A nanobody series against Acinetobacter glutamate 5-kinase

The starting design was a 123-residue nanobody that sat against glutamate 5-kinase from Acinetobacter, engaging it with all three CDR loops. All structures and effects on binding were computed from modelled interfaces, not measured.

Target, possibly one domain of the protein: MRSKIQSKLGKAFSTMLADAVDTFTCTRKLLTGSNPATGEDTYTEYVYGGRGVLFGSWAKDLVKPIDYRATDSKAVLLQNEVKDAAGTLVEPDVNDIWMIEGGNYRVVNCGHDAADATWTVQLRKV

Starting nanobody: EVQLVESGGGLVQPGGSLRLSCAASGFTFSSYRMSWVRQAPGKGLEWIGRISISGFTLYNPSLESLVTISRDNSKNTLYLQMNSLRAEDTATYYCARIDFEFTGFYMTRTYYWGQGTTVTVSS

Computed backbone of the complex, before any changes:
Amino acid sequence: MRSKIQSKLGKAFSTMLADAVDTFTCTRKLLTGSNPATGEDTYTEYVYGGRGVLFGSWAKDLVKPIDYRATDSKAVLLQNEVKDAAGTLVEPDVNDIWMIEGGNYRVVNCGHDAADATWTVQLRKV
Amino acid sequence: EVQLVESGGGLVQPGGSLRLSCAASGFTFSSYRMSWVRQAPGKGLEWIGRISISGFTLYNPSLESLVTISRDNSKNTLYLQMNSLRAEDTATYYCARIDFEFTGFYMTRTYYWGQGTTVTVSS
């Protein structure tokens, strides 16, 4: 079921749904050190990205996501397409900042479907 | 209630320019991507382009050189600038908010648009 969903929806993202599909990137900072003399932390950057229908609506969902605001976007992505440059699959984390079309959006929540084929992400513009 | 009211249409000569406006109300305009579509007489809907919440634009490749979409969030207004108009650009022009919703694995589109404004390109 998972691979069939991903194949069909992946084709739709490139065809029937292409006008609704956007790309994003995320730079996640990983702490690598602290300087107690200055109070400054050092970080390594970890970059991942993907594509999906990123500006869907929660309005007709029977159960709203946690901490819901009416302007939050519902993003639906294929799990096999959210990855870093090396091709390693990445699960979105709460508080990741996604850059989409020149705007920054915070991941408020990340869920998945029952077949574990997609991520459903609550995005909030920052 | 979502309301979109297009204006600025009319008769123009070939080669002319026209700026269409769309007044939005009943929703938080600045939080939504907005689109322009058109319908020539006897034809289906043709997507012109969209503008993101942050002001980035994406256009139908066949129209990209002829159109510019902009928005003024302080006035809740969407604009379409059209240049070098041709007879084939004669159409009713609609601004639209398009909501995308998943139920299970089905995606549906809900269109919100107004009555449109008619542009006639004729000598």
């Amino acid at each position: 079921m998972r691979s069939k969903i991903q194949s069909k929806l992946g084709k739709a993202f490139s065809t029937m749904l292409a006008d609704a599909v956007d790309t994003f990137t995320c730079t996640r900072k990983l702490l690598t050190g602290s300087n107690p003399a200055t109070g400054e932390d050092t970080y390594t950057e970890y970059v991942y990205g993907g594509r999906g229908v990123l500006f869907g609506s929660w309005a007709k969902d029977l159960v709203k996501p946690i901490d819901y605001r009416a302007t939050d976007s519902k993003a639906v992505l294929l799990q096999n397409e959210v990855k870093d440059a090396a091709g390693t699959l990445v699960e979105p984390d709460v508080n990741d900042i996604w850059m989409i079309e020149g705007g920054n959006y915070r991941v408020v929540n990340c869920g998945h479907d029952a077949a574990d084929a997609t991520w459903t992400v609550q995005l909030r513009k920052v | 209630e979502v309301q979109l009211v297009e204006s600025g249409g009319g008769l123009v000569q070939p080669g002319g320019s026209l700026r269409l406006s769309c007044a939005a109300s009943g929703f938080t305009f600045s939080s939504y991507r907005m689109s322009w579509v058109r319908q020539a007489p006897g034809k289906g809907l043709e997507w012109i382009g969209r503008i993101s919440i942050s002001g980035f634009t994406l256009y139908n490749p066949s129209l990209e050189s002829l159109v510019t979409i902009s928005r003024d969030n302080s006035k809740n207004t969407l604009y379409l600038q059209m240049n070098s108009l041709r007879a084939e650009d004669t159409a009713t022009y609609y601004c639209a908010r398009i909501d995308f919703e998943f139920t299970g694995f089905y995606m549906t589109r809900t269109y919100y648009w107004g009555q449109g404004t008619t542009v006639t390109v004729s000598s």

Numbering is sequential along each chain. In the binder's CDR1 and CDR2, Arg33 and Arg50 formed salt bridges to an acidic patch made by target Asp22 and Glu101. In CDR3, Phe100, Phe102 and Met107 covered a hydrophobic surface that included target Leu17, Ala20, Val53 and Val76. Binder Arg109 paired with target Asp19, and the binder's own Glu101 with target Lys60. Each trial was built on and compared with the best design so far, the parent.

1. S52M with S54K, both in CDR2, underperformed the starting design in silico. Ser52 had rested against target Glu101, while Ser54 grazed the same loop. The variant could not be placed reliably, but long side chains may have crowded this close approach.

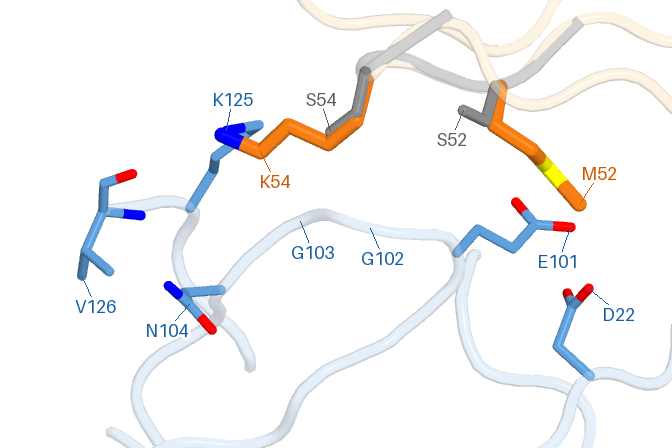
S52M and S54K laid onto the parent's pose near target Glu101, Gly102 and Gly103, with old side chains gray, new ones orange and target residues blue. In every panel, a dashed line is a polar contact in that particular model; the description keeps to bonds found in a majority of the models.

2. With S31V in CDR1 and E101D in CDR3, predicted affinity was higher, and this became the parent. Val31 still lay against target Thr71, and the shorter Asp101 kept the salt bridge to target Lys60 despite the nearby like charge of target Asp61. Binder Ser52 gained a hydrogen bond to the backbone of target Glu101, and binder Ile53 met target Tyr105. CDR2 may have seated better, though neither replacement could be credited alone.

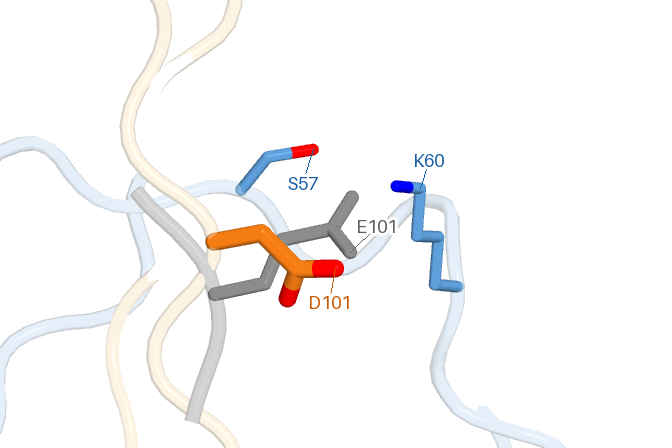
E101D beside target Ser57 and Lys60.

3. R33E with F102Y underperformed heavily in silico. Binder Arg33 had paired with target Asp22 and Glu101 and leaned on target Phe55, while binder Phe102 sat among target Leu9, Phe13, Val53 and Val76. No dependable pose emerged. A carboxylate facing acids and a hydroxyl entering a hydrophobic pocket were both plausible costs.

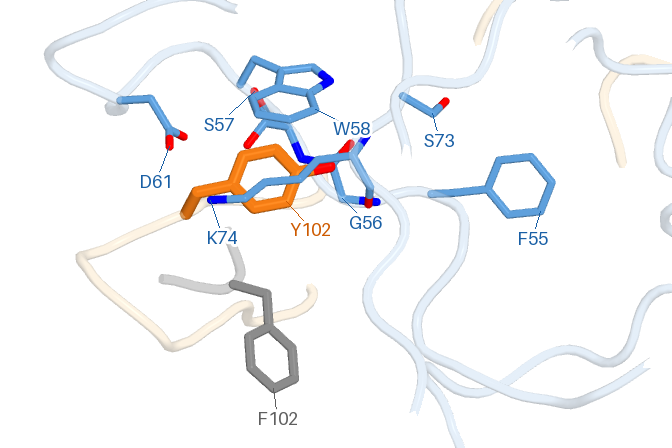
F102Y laid onto the parent's pose, with target Phe55, Ser57, Trp58 and Lys74.

4. F102Y alone gave a far lower predicted affinity, with no convincing placement. The added hydroxyl was therefore enough to do the damage. The pocket around target Val53 and Val76 probably lacked either the room for it or a hydrogen-bond partner to repay its burial.

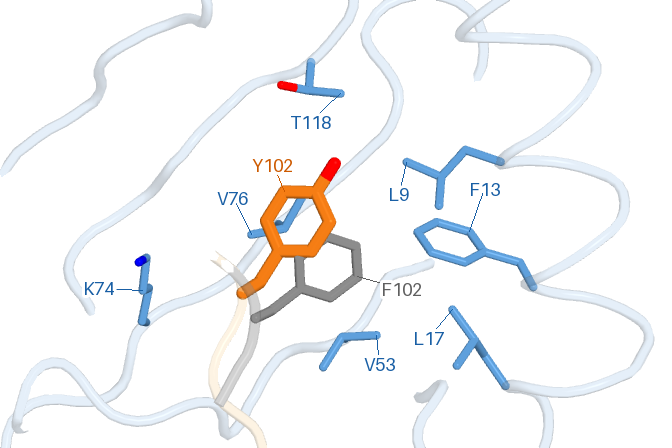
F102Y among target Leu9, Phe13, Leu17, Val53 and Val76.

5. T103D, in CDR3, outperformed the parent in silico and was carried forward. Thr103 had only brushed target Asp61 and Lys74, and Asp103 just reached the lysine. Attraction to that positive charge may have helped, but the contacts did not explain the gain. Binder Phe102 even lost a backbone hydrogen bond to target Lys74, and binder Phe105 left target Ile5 and Asp113.

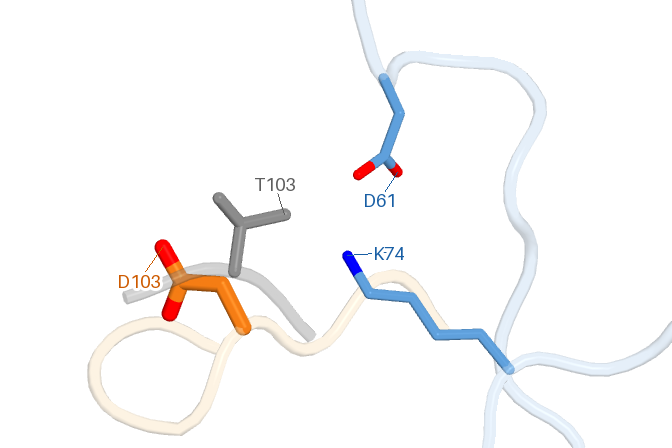
T103D near target Asp61 and Lys74.

6. V31Y and I53T together raised predicted affinity, and both were kept. Tyr31 lay against target Thr71, as valine had. In CDR2, Thr53 retained the packing on target Lys125 and exchanged a nonpolar contact with target Tyr105 for a hydrogen bond. Threonine is branched like isoleucine but carries a hydroxyl, which plausibly suited these polar neighbours.

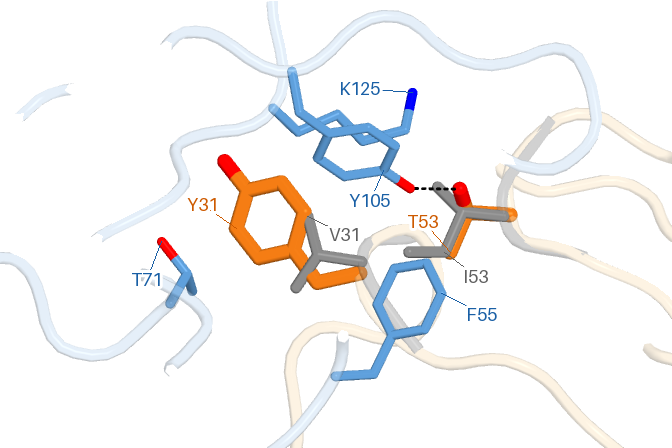
V31Y and I53T with target Thr71, Tyr105 and Lys125.

7. Predicted affinity was much lower for R33N with R50Y. Each arginine had formed salt bridges with target Asp22 and Glu101, and the variant found no reliable pose. Asparagine and tyrosine can donate hydrogen bonds, but as neutral residues they presumably left the acidic patch uncompensated.

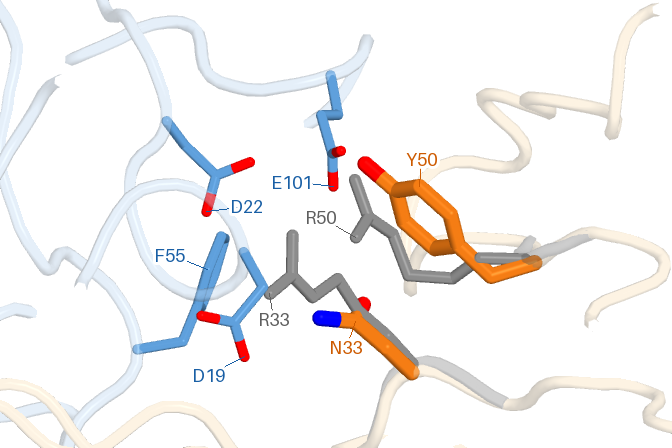
R33N and R50Y laid onto the parent's pose near target Asp19, Asp22, Phe55 and Glu101.

8. F102W underperformed by a wide margin in silico. Tryptophan kept the phenylalanine's contacts with target Leu9, Leu17, Val53 and Val76 and added target Phe13, while binder Phe100 reached target Asp19. These contacts did not account for the loss. Together with the tyrosine result, it suggested a pocket that fitted phenylalanine closely and took anything larger only with strain.

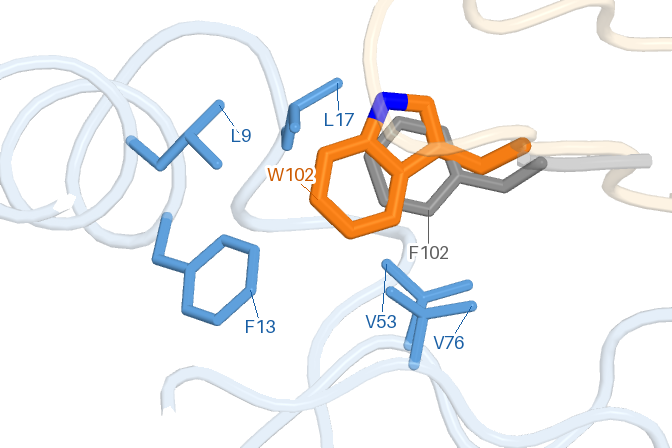
F102W among target Leu9, Phe13, Leu17, Val53 and Val76.

9. The single replacement R33Y lowered predicted affinity sharply and left the pose uncertain. An aromatic ring might still have lain on target Phe55, but it could not form salt bridges to target Asp22 and Glu101. Every variant at this position had lost the positive charge, which pointed to that charge as the important feature.

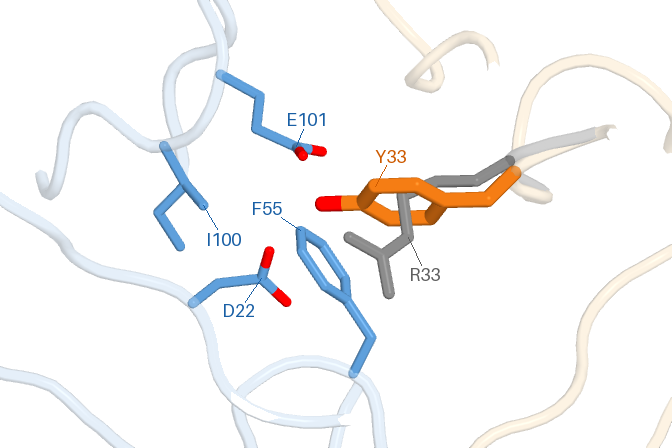
R33Y laid onto the parent's pose near target Asp22, Phe55 and Glu101.

10. F56L in CDR2, combined with R109Y in CDR3, strongly underperformed in silico. Leu56 held on to target Glu101 but lost target Gly102. Arg109 had made a salt bridge to target Asp19 and a hydrogen bond to the backbone of target Met16, whereas Tyr109 merely skimmed target Ala20. New contacts elsewhere, including binder Tyr31 against target Lys125, did not compensate. Losing the arginine looked the greater cost, although the trial did not separate them.

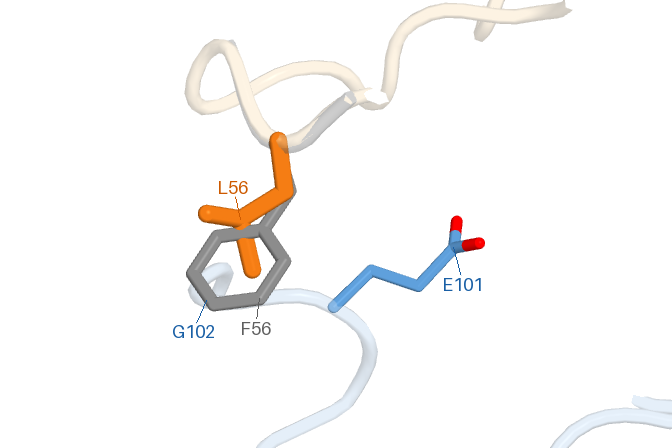
F56L beside target Glu101 and Gly102.

11. Y31S left predicted affinity essentially unchanged, and the parent kept Tyr31. Serine touched target Thr71 as tyrosine had, so the ring apparently added little. This hinted that I53T had supplied the gain in trial 6, though removing Val31 might also have contributed.

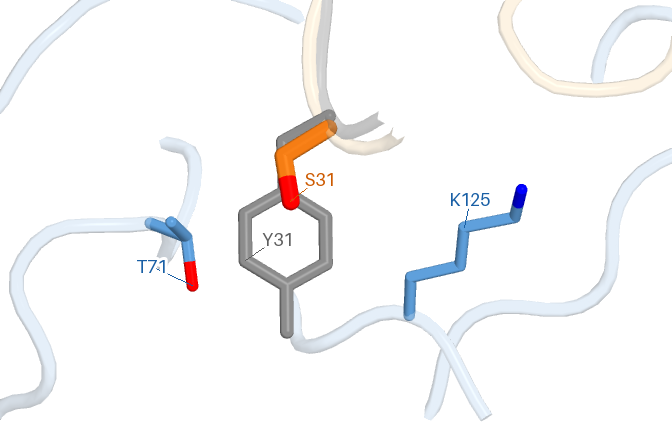
Y31S near target Thr71 and Lys125.

12. The pairing of F102W with R109M gave a far lower predicted affinity and no trustworthy pose. Tryptophan had already been costly alone, so methionine's share was unclear. Its side chain is long and flexible like arginine's, but has no charge to offer target Asp19.

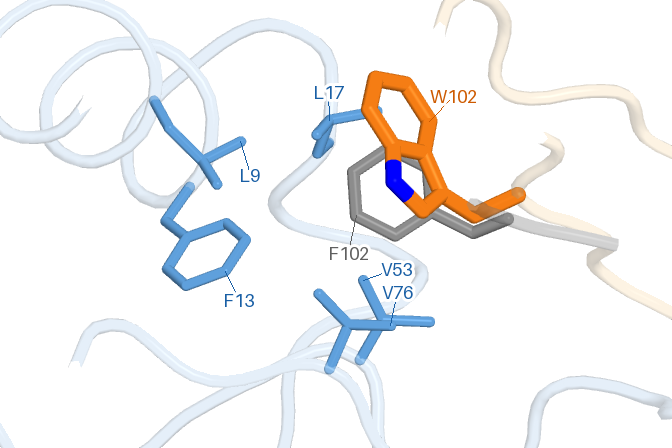
F102W laid onto the parent's pose among target Leu9, Phe13, Leu17, Val53 and Val76.

13. M107V with R109N underperformed severely in silico. Binder Met107 had stretched to target Leu17 and Val53, while Arg109 held target Met16 and Asp19. With no reliable pose to inspect, a reasonable inference was that valine fell short of the hydrophobic surface, that neutral asparagine could not stand in for arginine, or both.

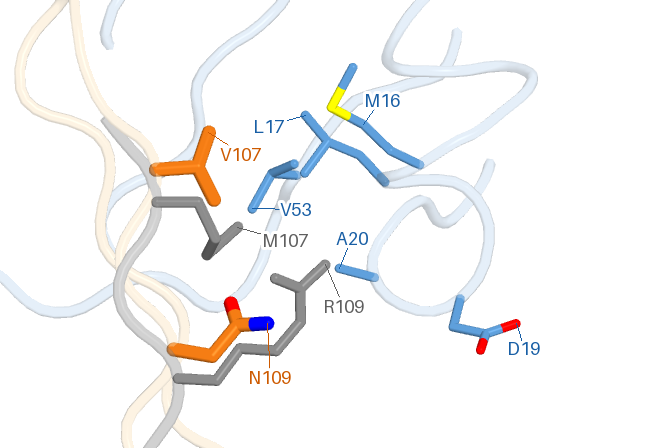
M107V and R109N with target Met16, Leu17, Asp19 and Val53.

14. For S54R in CDR2 with G104A in CDR3, predicted affinity was much lower. In the parent, Ser54 lay against target Gly102 and hydrogen-bonded to the backbone of target Gly103, while Gly104 lightly touched target Leu9 and Val76. The variant's placement was unresolved. Arginine may have been too bulky, as suspected for lysine in trial 1, or alanine may have restricted a loop conformation that needed glycine.

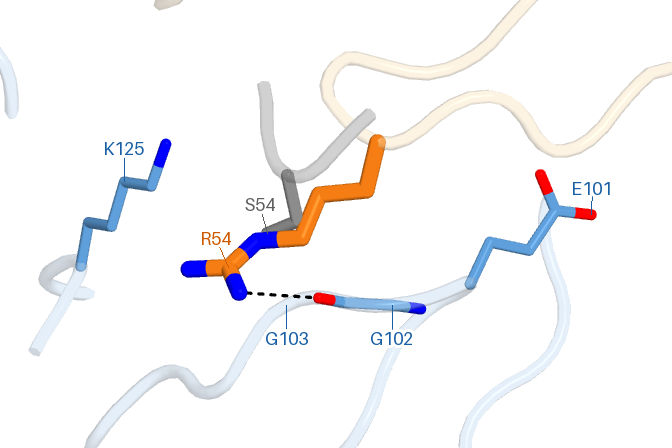
S54R near target Glu101, Gly102, Gly103 and Lys125.

15. T53W and F56R, both in CDR2, greatly underperformed the parent in silico. Trp53 lay against target Phe55 and Lys125 but gave up the hydrogen bond to target Tyr105. Arg56 touched target Glu101 without forming a salt bridge and lost target Gly102, and binder Ser52 came away from target Glu101. Binder Arg50 gained hydrogen bonds to the target backbone, and binder Asp101 traded target Lys60 for a salt bridge to target Lys74, but the disturbed CDR2 fit seemed to outweigh these.

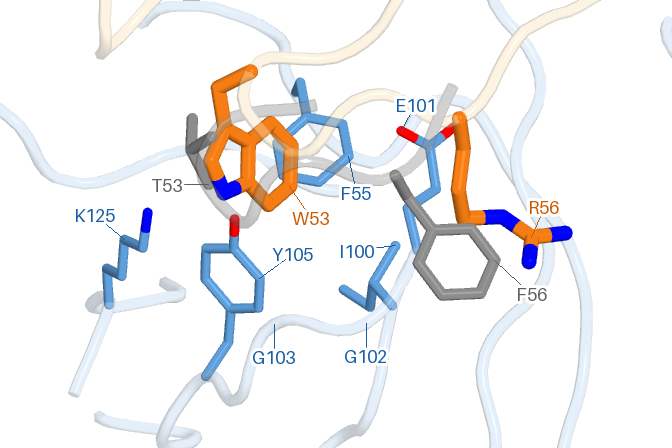
T53W and F56R with target Phe55, Glu101, Gly102, Tyr105 and Lys125.

16. F100V lowered predicted affinity. Valine preserved the main-chain hydrogen bond with target Ser57 but no longer reached target Ala20. Although binder Met107 picked up that contact, binder Arg109 lost its hydrogen bond to target Met16. The larger ring probably both covered hydrophobic surface and helped to position CDR3.

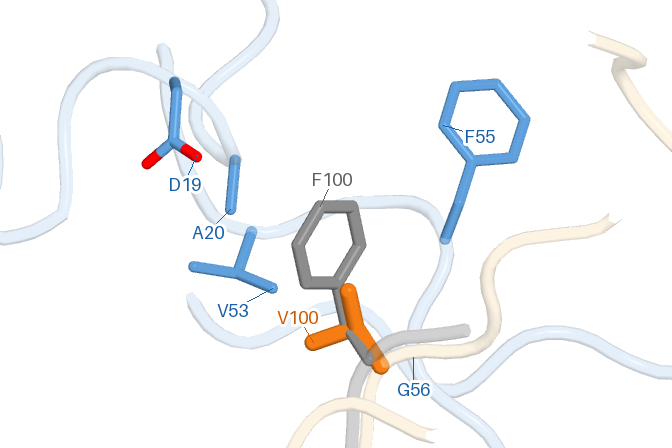
F100V near target Asp19, Ala20, Val53 and Phe55.

17. F100N with D101N underperformed dramatically in silico, and the nanobody shifted on the target. Binder Phe100 and Asp101 had engaged target Ala20, Ser57 and Lys60; now Asn100 rested on target Thr23 and Asn101 scarcely reached it. Binder Phe56 lost target Gly102, and binder Arg109 lost its hydrogen bond to target Met16. Removing a ring and a charge together may have unseated CDR3.

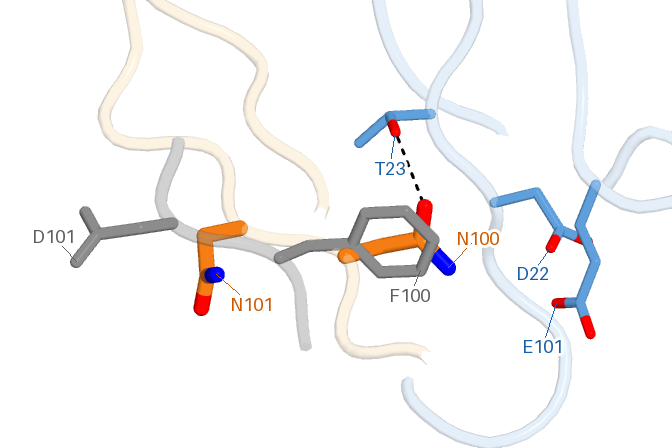
F100N and D101N near target Asp22, Thr23 and Glu101, with the parent laid onto the new pose.

The best design overall came from trial 6 and differed from the start by S31Y, I53T, E101D and T103D. Its predicted affinity was far higher than the starting design's, and its interface was modelled with moderate confidence.

Final nanobody: EVQLVESGGGLVQPGGSLRLSCAASGFTFSYYRMSWVRQAPGKGLEWIGRISTSGFTLYNPSLESLVTISRDNSKNTLYLQMNSLRAEDTATYYCARIDFDFDGFYMTRTYYWGQGTTVTVSS

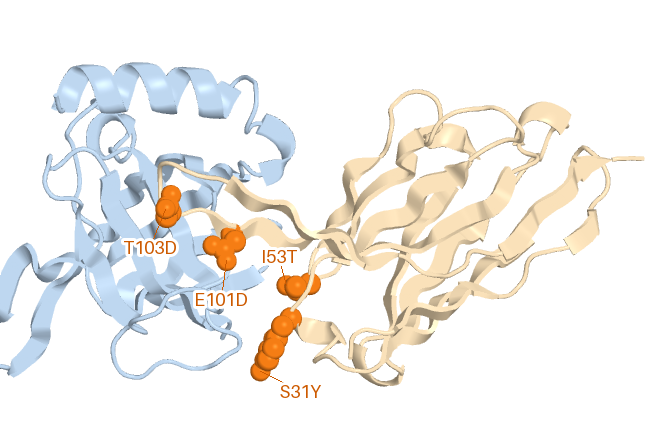
The final complex, with the target pale blue, the binder pale orange and side chains that differ from the start as orange spheres.

The predictions favored a binder that combined matched charges with closely fitted hydrophobic packing. Arginines at binder positions 33 and 50 met target Asp22 and Glu101, and another at 109 met target Asp19, though only Arg33 was tested alone. Phenylalanine was preferred at binder positions 100 and 102, with Met107 covering the adjoining surface.

In CDR2, the favored arrangement had small hydroxyl-bearing residues at 52, 53 and 54, with Phe56 against the target loop. Aspartates suited binder positions 101 and 103, near target lysines, while position 31 accepted serine or tyrosine about equally. The predictions argued against removing the arginines, shrinking Phe100, enlarging Phe102 or crowding CDR2, even when a bulkier side chain made new contacts.